A helical glutamate sits in the middle of this site on the tRNA (cytidine(56)-2'-O)-methyltransferase of Methanobrevibacter smithii, surrounded by other charged and polar side chains. The binder is a 126-residue nanobody. All structures and binding effects here are model predictions, so experiments might show something different.

Target sequence: MMNVNVLRLDHRIGRDTRITTHVCLTSRAFGASKIYLSGEEDHKLMENVRDTADRWGGNFEIEYAKNYMGVINKWKDNGGKVVHLTMYGSQAHEIVSEVQKSSADILIVVGGAKVPGKVYKSADWNVSVTTQPHSEVSSLAVFQHLLMDGKEFDLEFENPVFEVIPTAHGKNVNIHDENR

Starting nanobody: EVQLVESGGGVVQPGGSLRLSCAASGFTIGLRLAWWYRQAAGIERELIASIQRTGSTNYVDSVKGRFTISRDNSENTMYLQMNSLRAEDTGLYYCAKHNGLVQTSSGLDTDDSDVWGQGTLVTVSS

Here is the predicted structure of the unmutated complex.
């Protein structure tokens, strides 16, 4: 299975705390192994995400990266490919098979308020999830789903404290860490 | 009742050391993400250090290399060892317990609610 990482651009402490946290949690839930955050270095947000990953399981990593182009360039130098999610890009449903056929590890770049032209130029694909405005969270979730062919629903998160047991009626959660 | 009580603050010369304690009651400190914050007069509280349940620690740049967070689970106490103290380290020091992101019917909310101690004063003066 290809390795998927995410790069979140231009995070602002306070203003973007809610949306960036959801980007991190969505990245993890839909099969990414790591997220890089650029912009302002938000220690509290990063520790909250690490705590969540520890309690819900798996090996998801989060790292601050002041130099976002350095992340992109190093990814490409190591043979990886870059997908930039932007409302101006090629349609996700029409391009995703080409991304899959590359057999490369994928860095998904999600921008902030204004994304520099050099990000558009450095991306192997600039991809839109529909032509309508919505959210980077929904764009990320839909694109990760398309990229993974739904296999993300079969992922197991190792050593969780909390494990939801799907049930048709009600709320069923296994607690693995001698109750908290 | 969940409570955190800081102690160990005092007056110290620049370059000196202090060890702060955060005694926890009503929960097990070693099973949660916990924080140290400080607050200088007229400024918002500043996160300075954290310790994860796993024991992994993180520090902001202004204290990295000088401050060490630790805990003793048998005493249910978290510590902050402060070395090479500077005048700008003067302030009220708080410990806090992370309650985790709020669970909702649709997933996790981004809101959290930390539980705070009352603080212990550290004064670094020449």

Numbering runs sequentially along each chain rather than by an antibody scheme, and residues belong to the nanobody unless marked as the target's. The glutamate is target E47, which in the starting design hydrogen-bonds with S50, Q52 and N58 of CDR2, while L33 and W35 of CDR1 rest against it. Framework residues meet target H43 and K44, and CDR3 reaches past target N48 to the stretch from target R18 to L25. Each trial is built on and compared with the running best, initially this starting design.

## Trial 1: L31E/R32S/L101S

With L31E/R32S in CDR1 and L101S in CDR3, computed binding goes down sharply. E31 still lies against target R180 and adds a backbone hydrogen bond to target R55, while S32 removes a positive charge from beside that same R55. However, S101 gives up the leucine's contact with target N48, and the framework loses its hydrogen bond to target K44 and its packing against target H43. These losses may outweigh the gains, but no single substitution can be blamed.

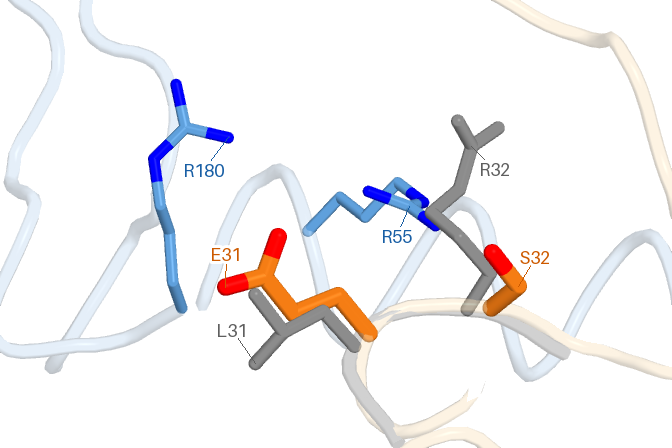
L31E and R32S near target R55 and R180, with old side chains in gray, new ones in orange and target residues in blue. The close-ups each come from a single predicted structure, whose polar contacts are dashed; only those that persist from model to model count as bonds in the text.

## Trial 2: L108V

L108V, in CDR3, lowers computed binding. Leucine sits against target L25, whereas the shorter valine only grazes target H22 and L25. The hydrogen bonds from N58 to target E47 and from H98 to target N48 also disappear. In this design, the loop may need a longer hydrophobic side chain to stay seated.

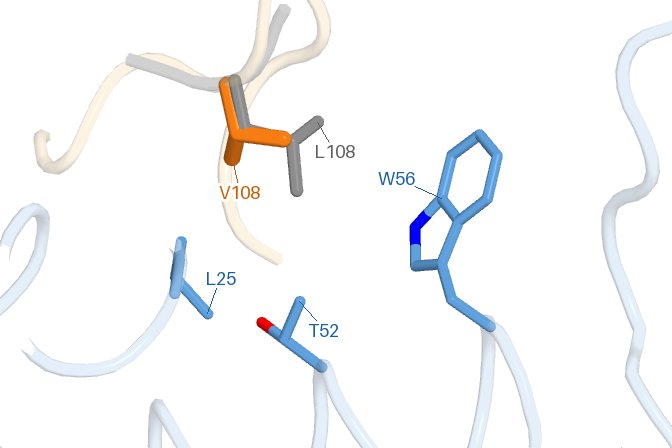
L108V with target L25, T52 and W56.

## Trial 3: A34M/Q103P/L108I

Computed binding goes up with A34M/Q103P/L108I. In CDR3, proline settles against target W56, which glutamine hardly reached, and isoleucine keeps the contact with target L25. Position 34 in CDR1 has no lasting target contact before or after, and D109 and T110 let go of target R18.

Proline rings pair well with aromatic faces and also stiffen loops, which is a plausible explanation, although the substitutions are not tested separately. All three are carried forward.

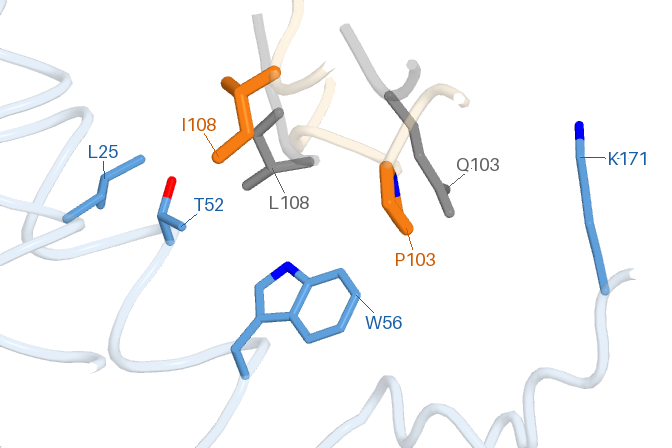
L108I and Q103P with target L25, T52, W56 and K171.

## Trial 4: R32Y

R32Y leaves computed binding about where it was. Arginine lies against target R180 and close to the like charge of target R55; tyrosine is neutral and only brushes the latter. R53 now sits near target R55 instead, and D114 loses its salt bridge to target K44, so any relief from repulsion may be cancelled out.

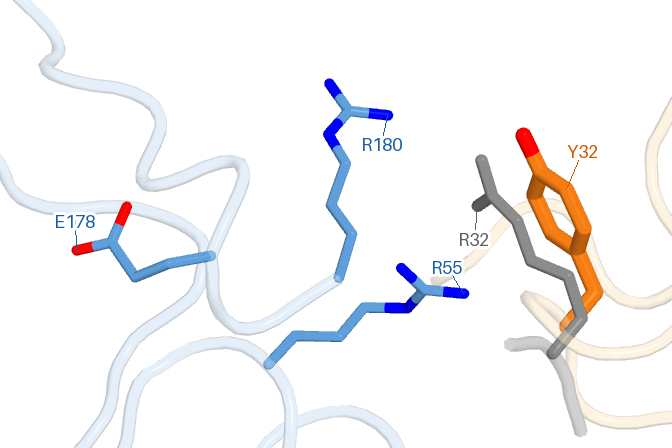
R32Y beside target R55, E178 and R180.

## Trial 5: R32W

A larger aromatic, R32W, also makes no real difference to computed binding. Tryptophan scarcely meets target R55, and R53 again ends up near that charge. Neither ring seems to find a useful surface here, and R32 stays.

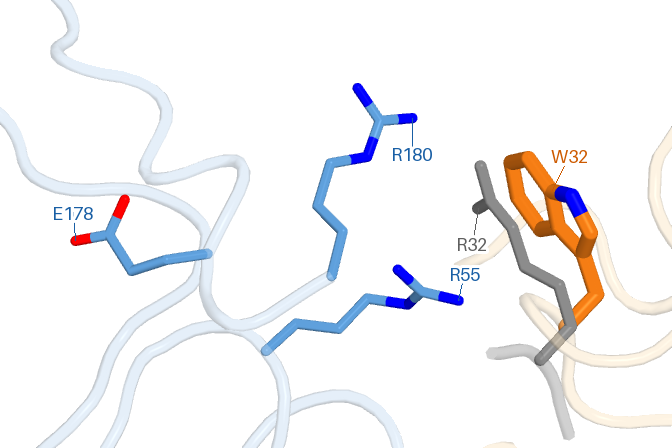
R32W beside target R55, E178 and R180.

## Trial 6: L33A/Q52Y/P103I

L33A/Q52Y/P103I sends computed binding far down. No reliable bound arrangement is predicted, so only the old contacts can be read: L33 against target E47 and D51, Q52 hydrogen-bonded to the side chain and backbone of target E47, and P103 against target W56. Removing packing and inserting a bulky ring around the central glutamate could well be disruptive, but the change at 103 may contribute too.

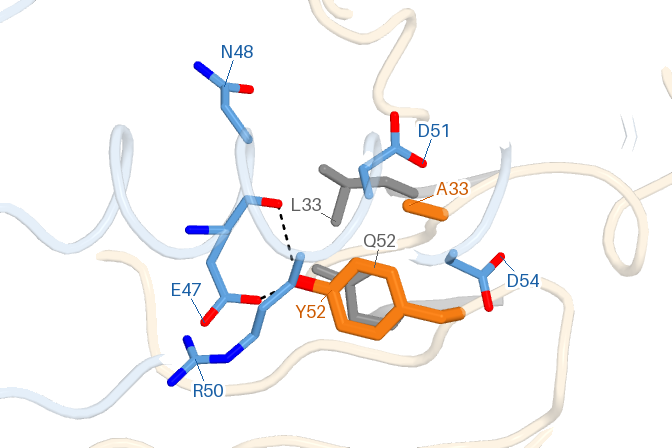
Q52Y and L33A with target E47, N48, R50, D51 and D54.

## Trial 7: W35Y

Computed binding holds steady with W35Y. The tryptophan's packing against target K44 and E47 gives way to a hydrogen bond from tyrosine to target N48. This looks like an even trade of ring surface for a polar contact, and W35 is retained.

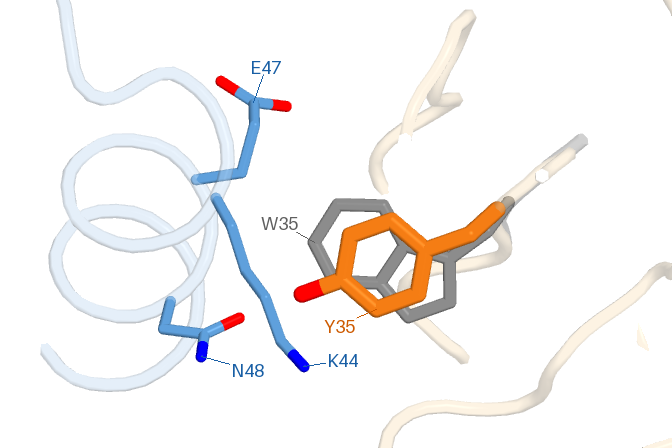
W35Y with target K44, E47 and N48.

## Trial 8: L31G

Removing a side chain with L31G has little effect on computed binding. Leucine leans on target N179 and R180, which glycine barely reaches. Those residues end the target chain, and since termini are often mobile, packing there may be worth little. L31 stays.

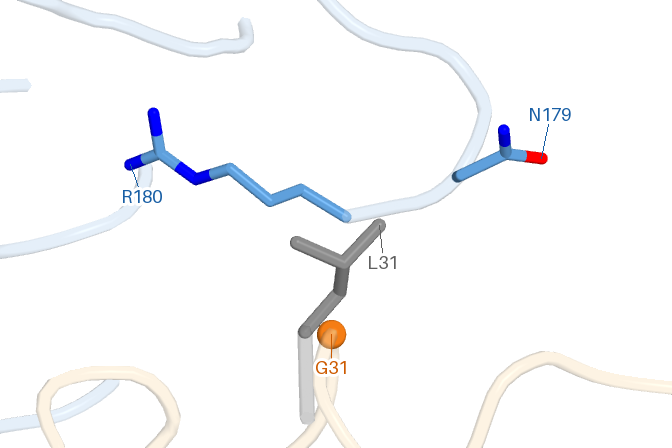
L31G near target N179 and R180.

## Trial 9: H98S

H98S, near the start of CDR3, raises computed binding. Histidine presses against target N48 and D51 and hydrogen-bonds to the aspartate, while serine makes only glancing contact with either. Elsewhere, S50 gains packing against target E47. The contacts do not readily explain the gain, though a smaller residue might let the nanobody sit more comfortably on the helix. S98 joins the running best.

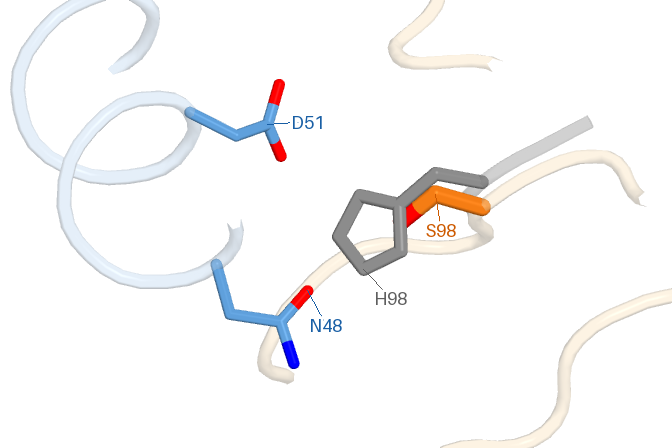
H98S facing target N48 and D51.

## Trial 10: L101H

Computed binding drops with L101H. Histidine keeps the leucine's contact with target N48, adds target V49 and hydrogen-bonds to target T52, while S50 loses its packing against target E47. Added contacts need not help: partly burying a polar ring costs interactions with water, which the new hydrogen bond may not repay.

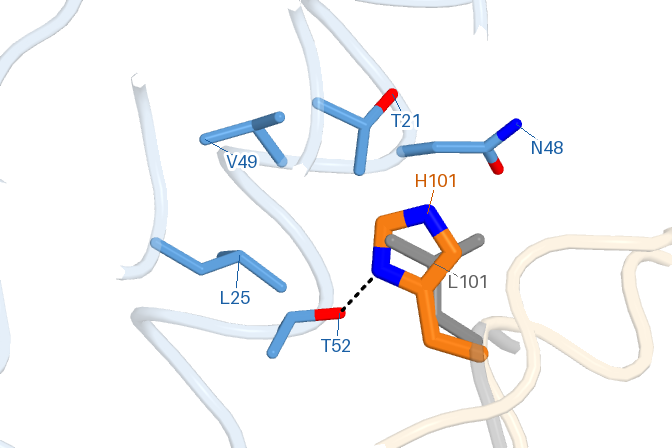
L101H among target T21, L25, N48, V49 and T52.

## Trial 11: L31G/P103V/I108D

Together, L31G/P103V/I108D bring computed binding down. Glycine leaves target N179, valine still meets target W56, and aspartate lies against target H22 and L25, hydrogen-bonding to the histidine. Y37 and D112 lose their polar links to target K44.

L31G was neutral alone in an earlier background, so suspicion falls on placing a charge beside target L25 or giving up the rigid proline. This trial cannot separate them.

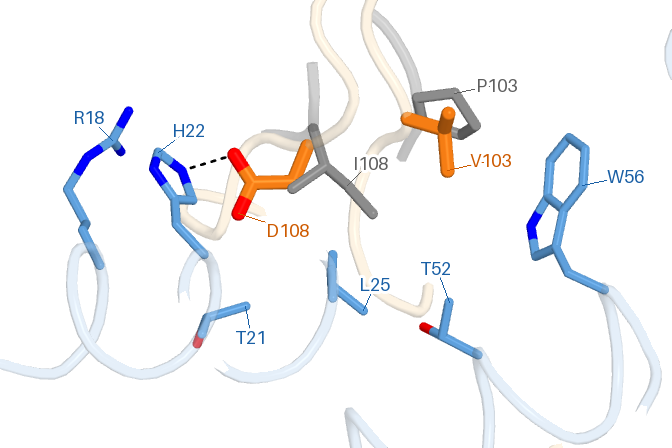
I108D and P103V with target H22, L25 and W56 and their neighbors.

## Trial 12: T110Y

With T110Y in CDR3, computed binding goes down. Threonine rests against target R18 and T21. Tyrosine keeps both, extends to target T17, and hydrogen-bonds to target T21 and the backbone of target T17 and R18. These richer contacts do not account for the decline.

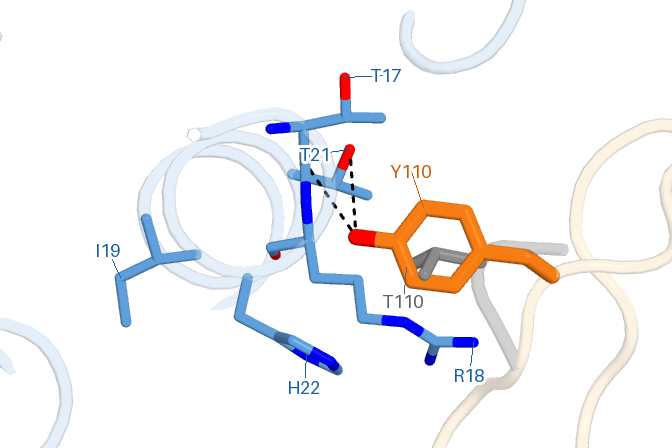
T110Y with target T17, R18, I19, T21 and H22.

## Trial 13: L31T

Computed binding is essentially unchanged by L31T. The leucine's contact with target N179 goes, and threonine only skims target R55. As with glycine, this suggests that the side chain at 31 contributes little. The running best keeps leucine.

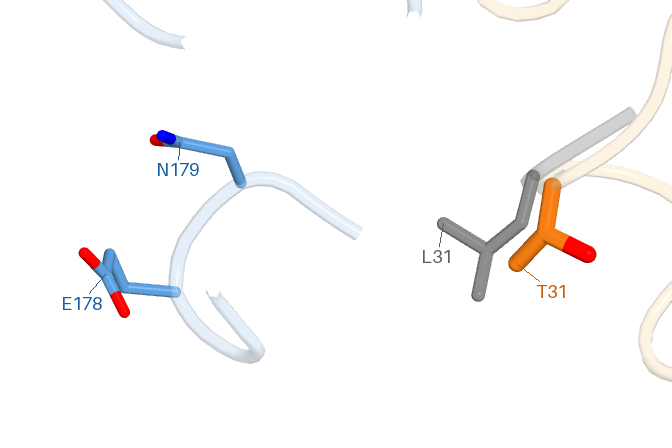
L31T near target E178 and N179.

## Trial 14: T110E

T110E leaves computed binding level and is not kept. Glutamate gives up the threonine's packing and sits loosely by target T17, R18 and T21, with no salt bridge to the arginine. Taken with T110Y, this suggests that closer contact from position 110 brings no benefit.

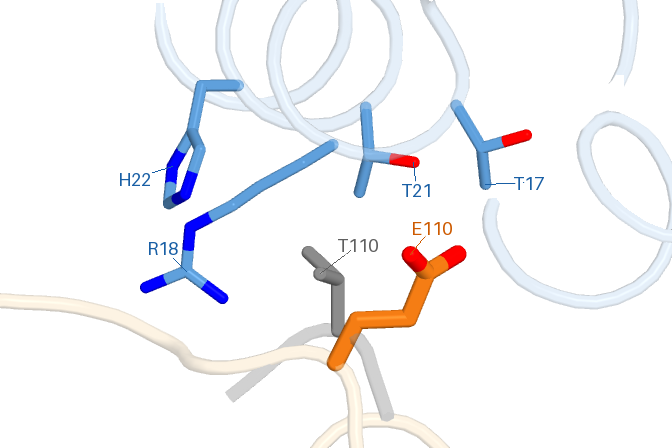
T110E with target T17, R18, T21 and H22.

## Trial 15: W35Y with S98 present

In the S98 background, W35Y again barely moves computed binding. Tryptophan here covers target K44, E47 and N48, while tyrosine stays against the lysine and hydrogen-bonds to the asparagine. Either aromatic appears to serve, and W35 remains.

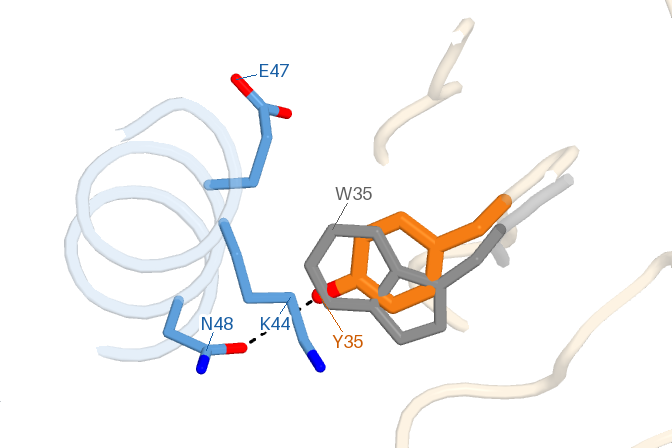
W35Y alongside target K44, E47 and N48.

## Trial 16: L101T/I108H/D112Q

Computed binding falls with the CDR3 combination L101T/I108H/D112Q. Threonine swaps packing against target N48 for a hydrogen bond to target T52, histidine loses hold of target L25, and glutamine offers no stable contact in place of the salt bridge to target K44. Making two hydrophobic positions more polar is a likely cost, in line with L101H, but the individual shares are unknown.

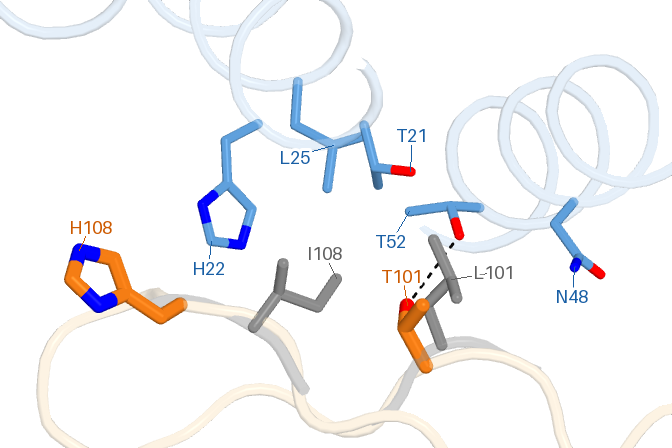
L101T and I108H with target T21, H22, L25, N48 and T52.

## Trial 17: D112W

D112W takes computed binding up. The aspartate's salt bridge to target K44 is replaced by an indole lying against target T21 and N48. Contacts shift along CDR3 as well: L101 leaves target N48, I108 leaves target L25, and N99 gains a backbone hydrogen bond to target R55.

A broad ring spanning two helical stretches may be worth more than a salt bridge that competes with water, particularly as D114 can also pair with target K44. W112 is carried forward.

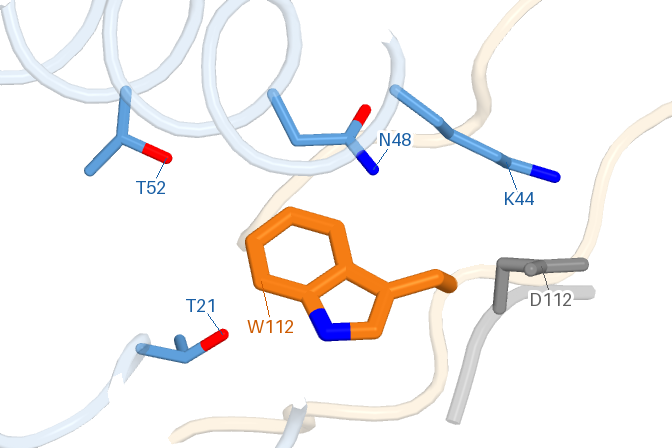
D112W with target T21, K44, N48 and T52.

## Trial 18: V102Y

Computed binding stays about the same with V102Y in CDR3. Both side chains rest against target F162. W112 picks up target L25, but N99 loses its backbone hydrogen bond to target R55. Valine seems to supply enough hydrophobic surface already, and it stays.

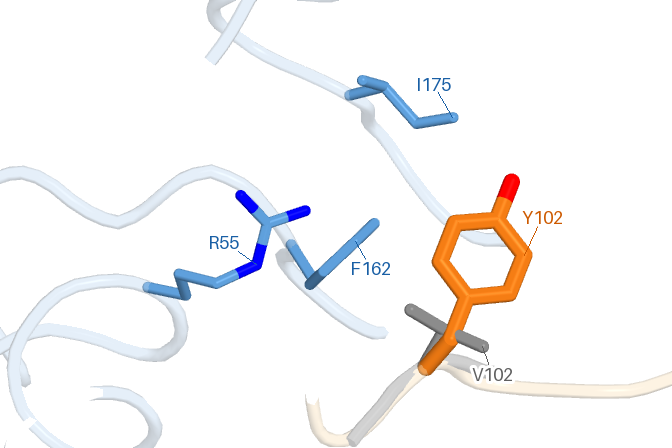
V102Y with target R55, F162 and I175.

## Trial 19: S105Q

S105Q, also in CDR3, produces no appreciable shift in computed binding. Serine and glutamine alike are at the edge of contact with target K171, although neighboring T104 gains a backbone hydrogen bond to it. The position appears peripheral, and S105 is retained.

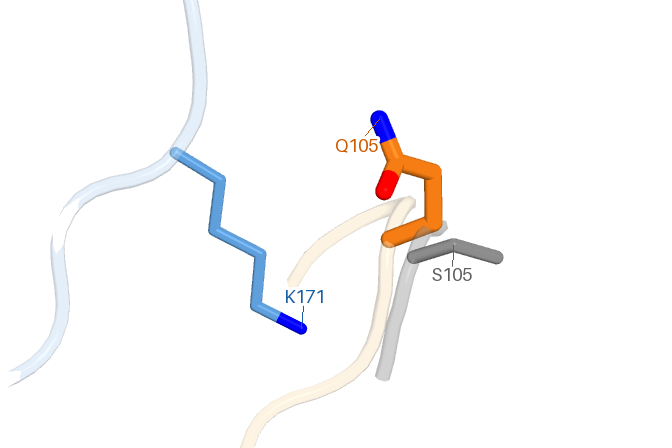
S105Q near target K171.

## What the predictions favor

The best design overall is the one from trial 17, carrying A34M/H98S/Q103P/L108I/D112W. Its computed binding is far above that of the start, and its interface is predicted with confidence.

Final nanobody: EVQLVESGGGVVQPGGSLRLSCAASGFTIGLRLMWWYRQAAGIERELIASIQRTGSTNYVDSVKGRFTISRDNSENTMYLQMNSLRAEDTGLYYCAKSNGLVPTSSGIDTDWSDVWGQGTLVTVSS

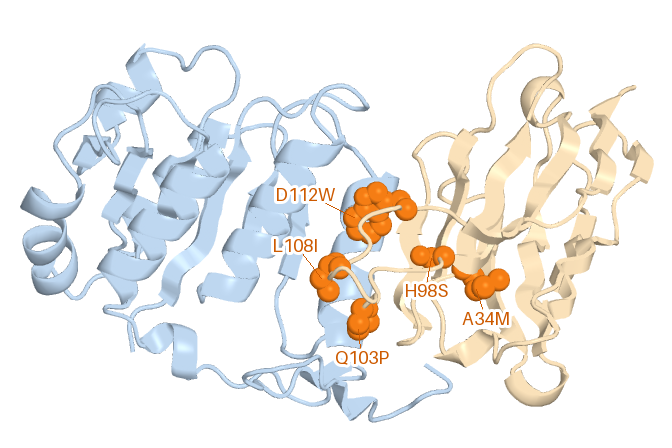
The whole final complex, with the target in pale blue, the nanobody in pale orange and side chains that differ from the start as orange spheres.

The modelled interface centers on target E47, with hydrogen-bonding side chains at 50, 52 and 58, leucine at 33, and tryptophan or tyrosine at 35. Around it, Y37 and D114 hold target K44, L47 and V60 cover target H43, and R53 pairs with target D54. Most of these positions are never varied alone, so their importance is inferred from the structure.

In CDR3, the predictions favor a small residue at 98 and hydrophobic surface further along: leucine at 101 against target T52, valine or tyrosine at 102 against target F162, and tryptophan at 112 across target T21 and N48. Proline at 103 nestles among target W56, F162 and V173, though its benefit is seen only in combination.

The predictions argue against histidine at 101, tyrosine at 110 and, at least before W112 is present, valine at 108. Evidence from combined substitutions also cautions against polar residues at 101 and 108, and against disturbing L33, Q52 and P103 together. Positions 31, 32 and 105 tolerate the single substitutions tried, with no gain in computed binding.